Designing a minibinder against a Sphingobium PqqD family protein

The starting design is a 67-residue minibinder that lays one strand alongside a strand of its target, the PqqD family protein of the HPr-rel-A system from Sphingobium subterraneum.

Target sequence: MTHYRPAGKDALVVRSLDGFTLLYHRPSGQTHLVASPVPEIIQVLQKVDADISTLYEVLAHDFDLGDRAEAIAELTHHVDALVALGLIRPA

Starting binder sequence: NLNMTFEELLKEVEKSDVFGNNFVVTDSKGEVTKFESESKVEGFKELRSSLSDKGLVIDFVELKEIQ

Predicted complex (target, then binder):
Amino acid sequence: MTHYRPAGKDALVVRSLDGFTLLYHRPSGQTHLVASPVPEIIQVLQKVDADISTLYEVLAHDFDLGDRAEAIAELTHHVDALVALGLIRPA
Amino acid sequence: NLNMTFEELLKEVEKSDVFGNNFVVTDSKGEVTKFESESKVEGFKELRSSLSDKGLVIDFVELKEIQ
């Protein structure tokens, strides 16, 4: 199973606004506007390298993610986008 | 940990060397939109206006807390 991790330890400057999160990615110079579940995904991966199944299990402890298969599909899509943007990487 | 206001954000943006001119918006479905502005301050104003005008209520699957 593919595990994921953040692309760099000090790569992100994080600021919370009303209902949204801004992530400044230092290596790319890009300013990202994100909403749930992206900030939560990144917080998990900053603490532990995880595959999609583990990511689901960790998030499901604190949140009702609904149907497991649908949640995993949604998390996979978000993870793929984050990899493409360079915010996380395969380990 | 406190949420900042947009006015507080603009002040930080004006005074810092972070938050560039290249913006990336990722919605709740993982769809990505990119744009670049003439300045970072104008980019942030455009971002706020864009969210208001388009009803980019990013379609959150709102994560429900489990008691």

Binder Asn22, Val24 and Thr26 form backbone hydrogen bonds with target Thr31 and Leu33. The binder's first helix and nearby loops cover target Arg15, Leu17, Leu22 and Tyr24, while its third helix reaches target Asp62 through Asp64. Every structure here, and every gain, loss or lack of change, is a computational estimate rather than a measurement. Each candidate carries edits to the best binder so far, called the parent sequence.

Lys11→Glu and Asp17→Gly alter binder residues in the first helix and the following loop, neither in steady contact with the target. Can the pair be regarded as beneficial? No, it is predicted to be highly detrimental. The new residues also stay clear of the target, and the small contact changes elsewhere do not explain the loss.

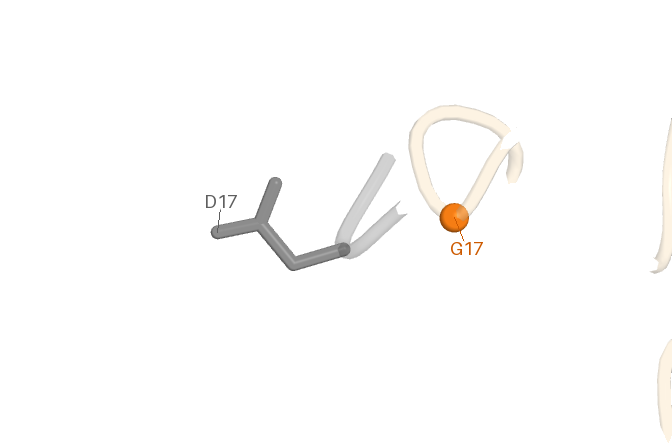
Asp17→Gly, with the old residue gray and the new one orange; target residues, blue in close-ups, are too distant to appear here. In every panel, a dashed line is a polar contact in that particular model; only those that persist from model to model count as bonds in the text.

Glu62→Leu replaces a third-helix residue with no steady target partner. Is binding worse or better? Neither; predicted binding is about the same, and the parent sequence stays. The leucine meets target Pro37, while binder Asn3 leaves target Leu17, perhaps an even trade.

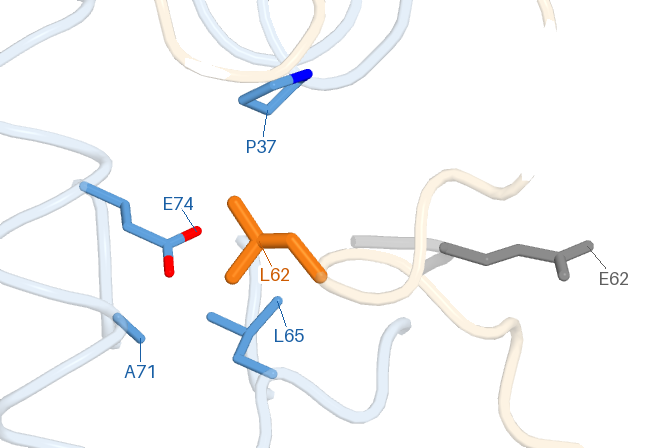
Glu62→Leu near target Pro37, Leu65, Ala71 and Glu74, with the old binder overlaid on the new pose.

Glu12→Pro removes a salt bridge to target Arg15, and Asn22→Asp changes a strand residue that touches target Gln30 and pairs with Thr31. These edits would impair recognition: true? True, predicted recognition is severely impaired. The binder can no longer be placed reliably. Proline may disrupt the first helix, though the aspartate could also contribute.

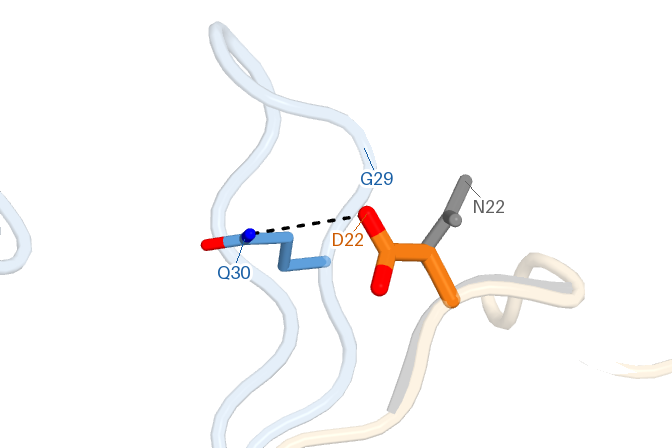
Asn22→Asp beside target Gly29 and Gln30.

Gly55→Gln adds a side chain at a third-helix position with no lasting target contact. Does it tighten or loosen the complex? Neither; the modelled complex is about as tight as before, and the edit is not kept. The glutamine finds no partner in this pose, which probably explains the indifference.

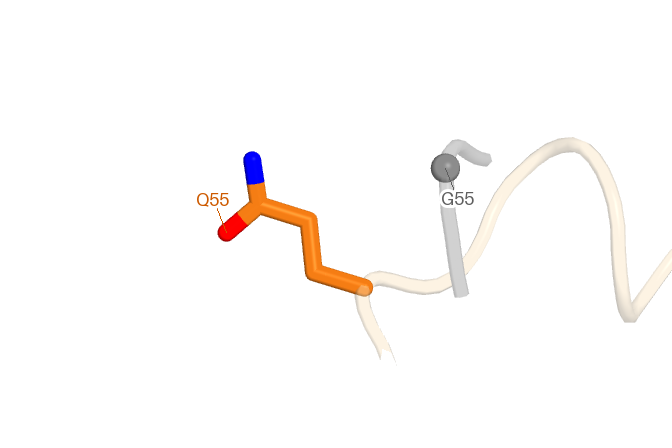
Gly55→Gln, with the old binder overlaid on the new pose and no target residue close enough to draw.

Phe60→Glu replaces a third-helix ring lying against target Phe20 and Ala35, and Lys64→Gln changes a residue whose backbone bonds to target Asp64. True or false: the pair would boost affinity? False; predicted affinity stays level, and neither edit is kept. Both new residues only graze the target. The binder shifts, bringing its Val61 to target Leu17 and its Ile66 to target Val14, which may offset the lost contacts.

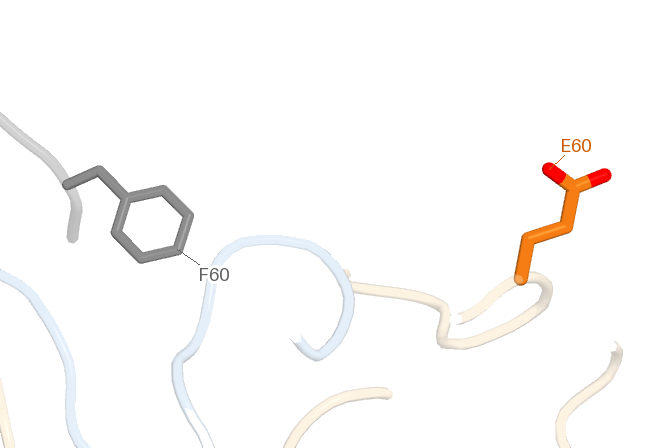
Phe60→Glu, with the old binder overlaid on the new pose and no target residue within drawing range.

Asp27→Glu lengthens a strand residue that brushes target His78, while Leu63→Phe enlarges a third-helix residue resting on target Glu40 and Phe63. Are these edits beneficial for engaging the target? No, they are computed to be strongly detrimental. No dependable bound arrangement emerges, so contacts cannot show which edit is responsible.

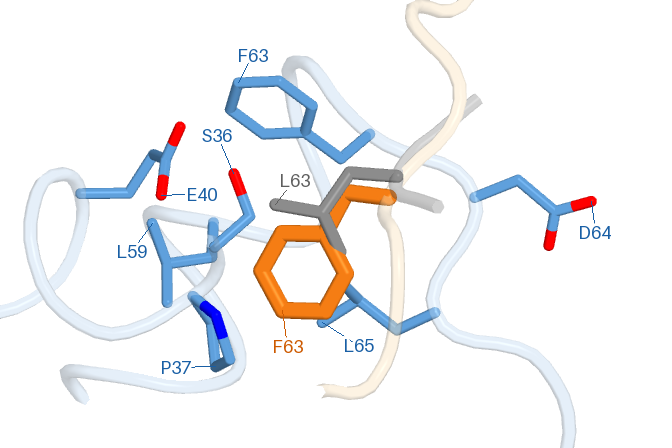
Binder Leu63→Phe among target residues including Pro37, Glu40, Leu59 and Phe63.

Phe19→Lys replaces a loop residue nestled against target Val13, Arg15 and Tyr24, and Gly20→Ser changes its neighbor, whose backbone bonds to target Thr31. Does binding get worse or better? Much worse, in the prediction, and the binder's placement becomes uncertain. A positive charge beside target Arg15 may be unwelcome, or the loop may need glycine's flexibility.

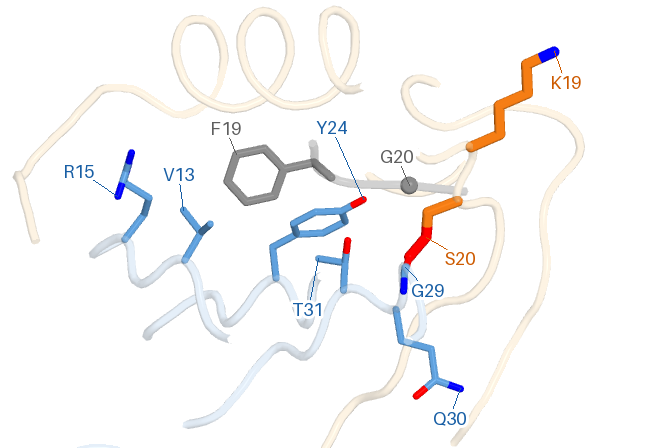
Phe19→Lys and Gly20→Ser near target Val13, Arg15, Tyr24 and Thr31.

Phe23→Leu and Thr26→Leu both fall in the pairing strand, where the phenylalanine touches target Thr31 and the threonine's backbone bonds to target Leu33. Is it true that recognition would suffer? Yes, it is expected to suffer greatly. The model finds no convincing way to seat the binder, possibly because one or both edits disturb the strand pairing.

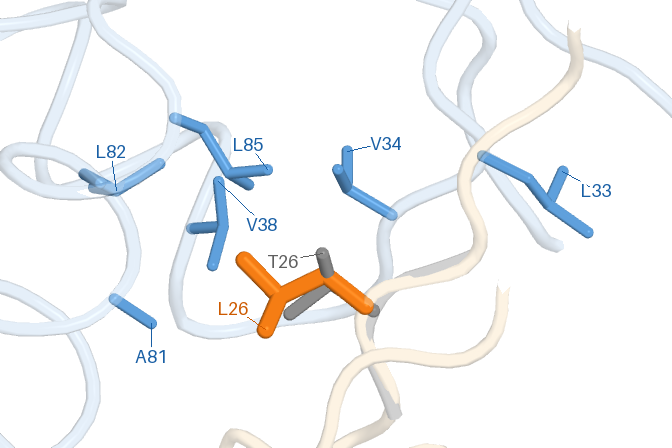
Thr26→Leu facing target Leu33, Val34, Val38, Ala81, Leu82 and Leu85.

Ile58→Lys and Glu65→Arg make the third helix more positive. The isoleucine has no steady target contact, and the glutamate only skims target Asp62. Does the modelled complex tighten or loosen? It tightens, and this candidate becomes the parent sequence. Binder Arg65 rests against target Phe63, while Lys58 remains without a partner. Arginine plausibly suits the acidic surroundings of target Asp62, but neither edit is tested alone.

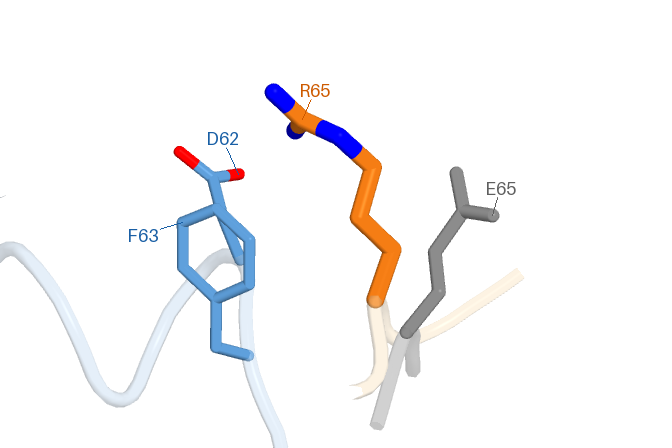
Glu65→Arg beside target Asp62 and Phe63.

Phe6→Ser removes a first-helix ring from target Leu17, and Gly30→His enlarges a second-strand residue in faint contact with target His77, His78 and Ala81. True or false: affinity would rise? False; predicted affinity falls sharply. Ser6 hydrogen-bonds to target Asp18, and His30 bonds to target His77 and touches both histidines, but binder Asn3 and Met4 lose contacts. The new polar bonds apparently do not repay what is disturbed.

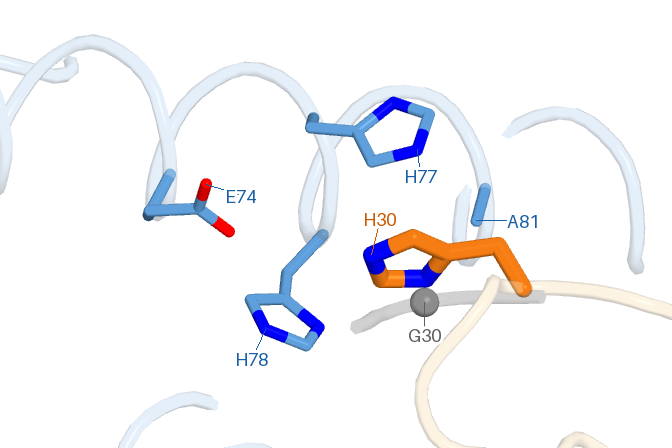
Gly30→His near target Glu74, His77, His78 and Ala81.

Asp59→Leu replaces a third-helix acid that has no steady hold on the target. Can it be regarded as beneficial? Yes, it is predicted to benefit binding, and it joins the parent sequence. The leucine settles against target Leu22 and Leu33, a hydrophobic surface that probably suits it better than a charge. The binder shifts, giving up contacts at its Asn3 and Met4 while its pairing strand gains hydrogen bonds to target Gln30 and Ala35.

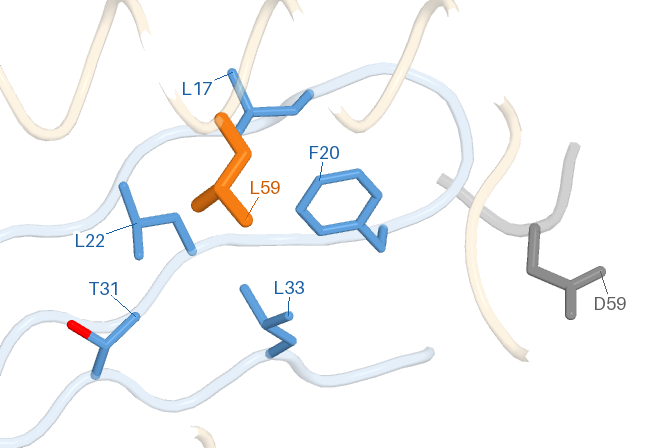
Asp59→Leu near target Leu17, Phe20, Leu22 and Leu33, with the old binder overlaid on the new pose.

Leu51→Trp enlarges a loop residue lying on target Phe20 and Leu33, and Gln67→Arg changes the chain's end, which brushes target Tyr24. Is predicted binding worse or better? Far worse. Tryptophan keeps both partners and adds target Leu17, while arginine finds none. The binder moves and loses its strand bonds to target Gln30 and Ala35, perhaps displaced by the bulky ring.

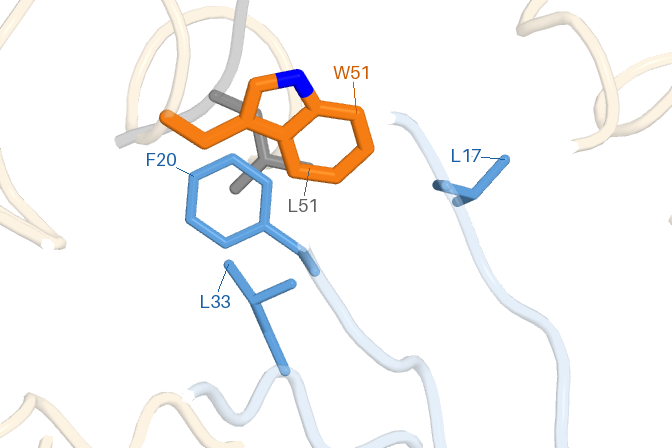
Leu51→Trp beside target Leu17, Phe20 and Leu33.

Lys34→Arg alters a second-strand residue that grazes target Leu85, and Leu59→Ala trims the side chain covering target Leu22 and Leu33. This would impair recognition: true? True, modelled recognition is impaired. Arg34 makes only glancing contacts, Ala59 has no steady ones, and the pose shifts, again losing the bonds to target Gln30 and Ala35. The missing leucine is the likelier cause, though the edits come together.

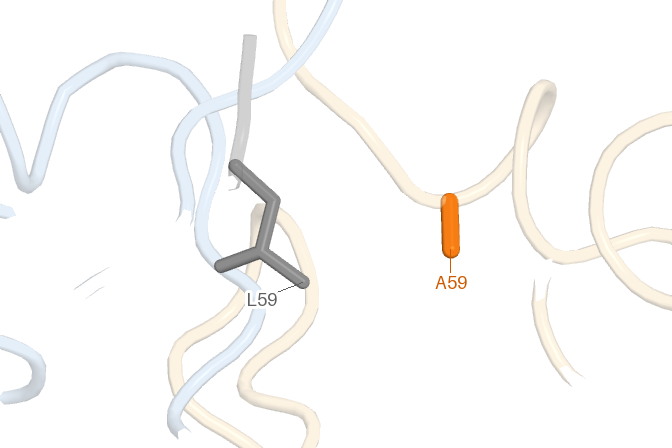
Leu59→Ala, with the old binder overlaid on the new pose and no target residue near enough to show.

Leu47→Tyr changes a second-helix residue touching target Leu33, and Leu59→Ile reshapes the contact with target Leu22 and Leu33. Do they tighten or loosen the computed complex? They loosen it greatly, leaving no trustworthy pose. Tyrosine may crowd this shared patch, or isoleucine's branching near the backbone may fit it poorly.

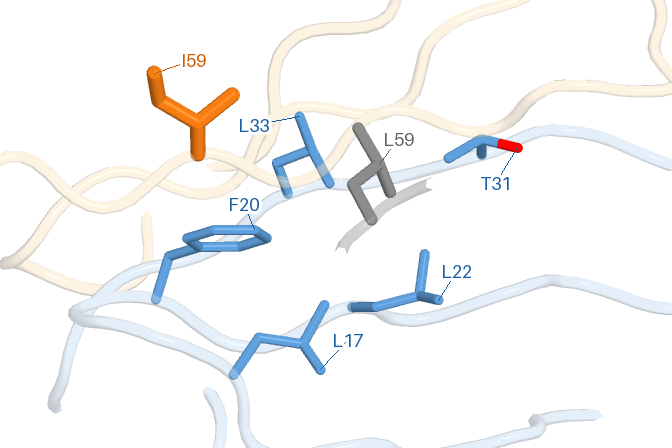
Leu59→Ile overlaid on the parent's pose, near target Leu17, Phe20, Leu22 and Leu33.

Phe23→Gln takes a ring away from target Thr31, while Leu51→Phe puts one where leucine meets target Phe20 and Leu33. True or false: this would boost affinity? False; expected affinity drops steeply. Gln23 hydrogen-bonds to target Thr31 and the Gly29 backbone, and Phe51 keeps leucine's partners. However, binder Val24 loses its backbone bond to target Leu33 and its contact with target Leu85, suggesting that the strand is less well seated.

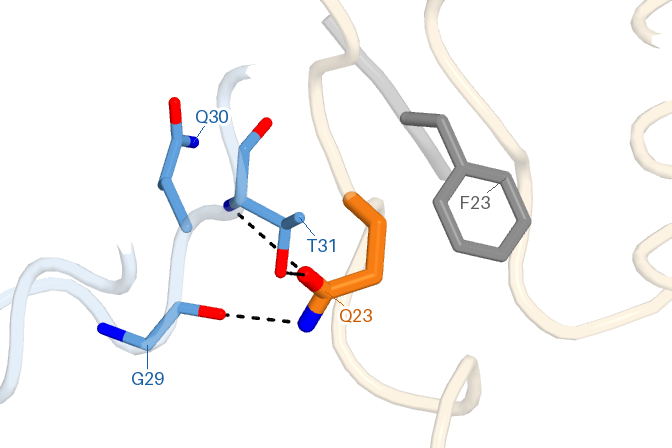
Phe23→Gln near target Gly29, Gln30 and Thr31, with the old binder overlaid on the new pose.

Leu51→Thr shrinks the residue on target Phe20 and Leu33, and Gly55→Leu enlarges one that now just reaches target Phe20. Is the combination beneficial? No, it is predicted to be inconsequential and is not kept. Thr51 loses target Leu33, while Leu55 lies against target Leu17 and Phe20, so packing gained at one site may balance packing lost at the other.

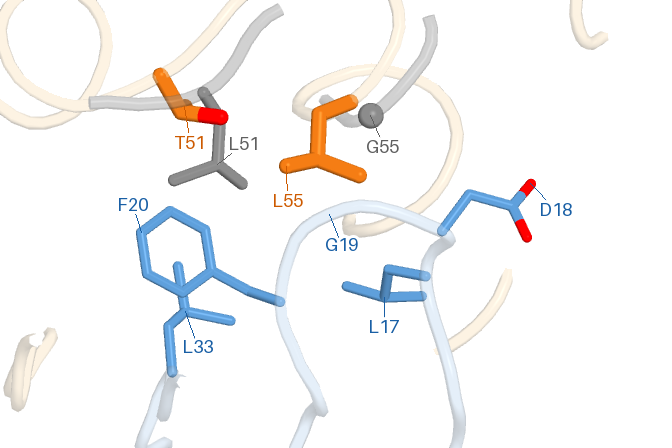
Leu51→Thr and Gly55→Leu near target Leu17, Asp18, Phe20 and Leu33.

Thr26→Ile changes a strand residue whose backbone pairs with target Leu33 and Ala35, and Gly55→Gln replaces the glycine skimming target Phe20. Is binding worse or better? Better, by prediction, and both edits enter the parent sequence. Ile26 keeps the backbone bonds and adds hydrophobic contact with target Val34 and Leu85; like threonine, it has a branched shape suited to strands. Gln55, without a partner in the earlier pose, now hydrogen-bonds to the backbone of target Asp18. Either or both may supply the gain.

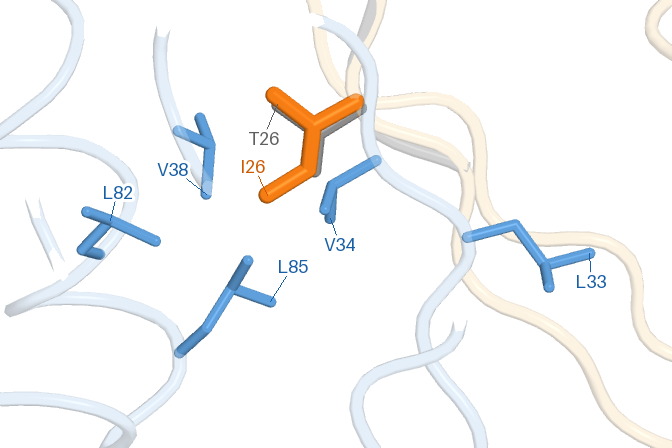
Thr26→Ile facing target Leu33, Val34, Val38, Leu82 and Leu85.

Gln55→Lys exchanges the amide bonded to target Asp18's backbone for a positive charge. Is it true that this would impair recognition? True, computed recognition declines. Lysine lies against target Phe20 without making that bond, and binder Val25, Leu51 and Lys58 each lose a contact, although others form along the third helix. Glutamine's hydrogen bond therefore seems useful in this pose.

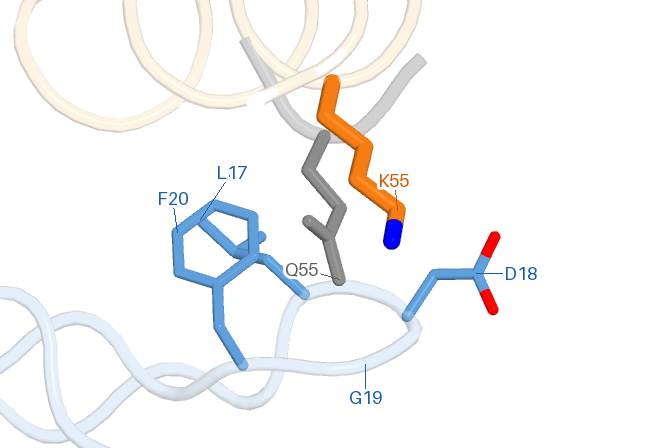
Gln55→Lys beside target Leu17, Asp18, Gly19 and Phe20.

Gly30→His replaces a glycine whose backbone now bonds to target His77 and His78, and Gln55→Lys again removes the amide bonded to target Asp18. Does the modelled complex tighten or loosen? It loosens greatly. Lys55 again meets target Phe20, and His30 bonds to both histidines and touches target Glu74, but binder Val24, Val25 and Ile26 each lose a contact. The decline exceeds that with Lys55 alone, suggesting that histidine's bulk unsettles the pairing strand.

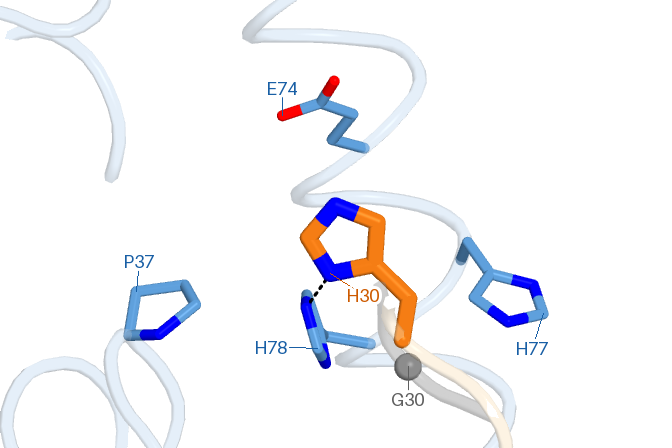
Gly30→His near target Pro37, Glu74, His77 and His78.

The best design overall carries Thr26→Ile, Gly55→Gln, Ile58→Lys, Asp59→Leu and Glu65→Arg. It is predicted to bind far better than the starting design, and its interface is modelled with confidence.

Final binder sequence: NLNMTFEELLKEVEKSDVFGNNFVVIDSKGEVTKFESESKVEGFKELRSSLSDKQLVKLFVELKRIQ

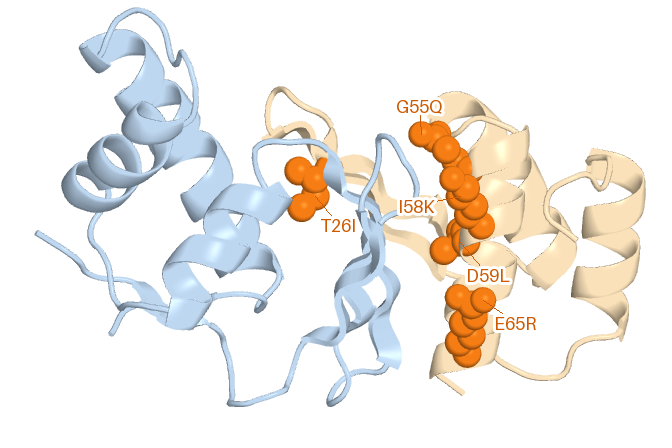
The final complex, with the target pale blue, the binder pale orange and side chains that differ from the start as orange spheres.

Against this target, the predictions favor a binder strand, residues 22 to 26, whose backbone bonds along target Gln30 to Ala35. Its side chains are mostly hydrophobic, with Phe23 against target Thr31 and the branched Val24 and Ile26 reaching target Leu85. Just beyond, binder Ser28, Gly30 and Glu31 hydrogen-bond to the target's His77 and His78 site, where glycine is favored over histidine at position 30.

The predictions also favor leucine-sized cover for the target patch of Leu17, Phe20, Leu22 and Leu33. Binder Leu59 has the clearest support, with Leu47, Leu51 and Leu63 alongside it. Polar residues line the rim: binder Gln55 bonds to the backbone of target Asp18, and binder Lys58 and Glu62 form salt bridges with target Asp18 and Arg15, respectively. Lysine at binder position 55 is disfavored. So, on the weaker evidence of paired edits, are aromatic rings at 47 or 51 and replacements for Phe23 or Leu59. Above all, the predictions argue against gaining side-chain contacts at the expense of the strand's backbone pairing.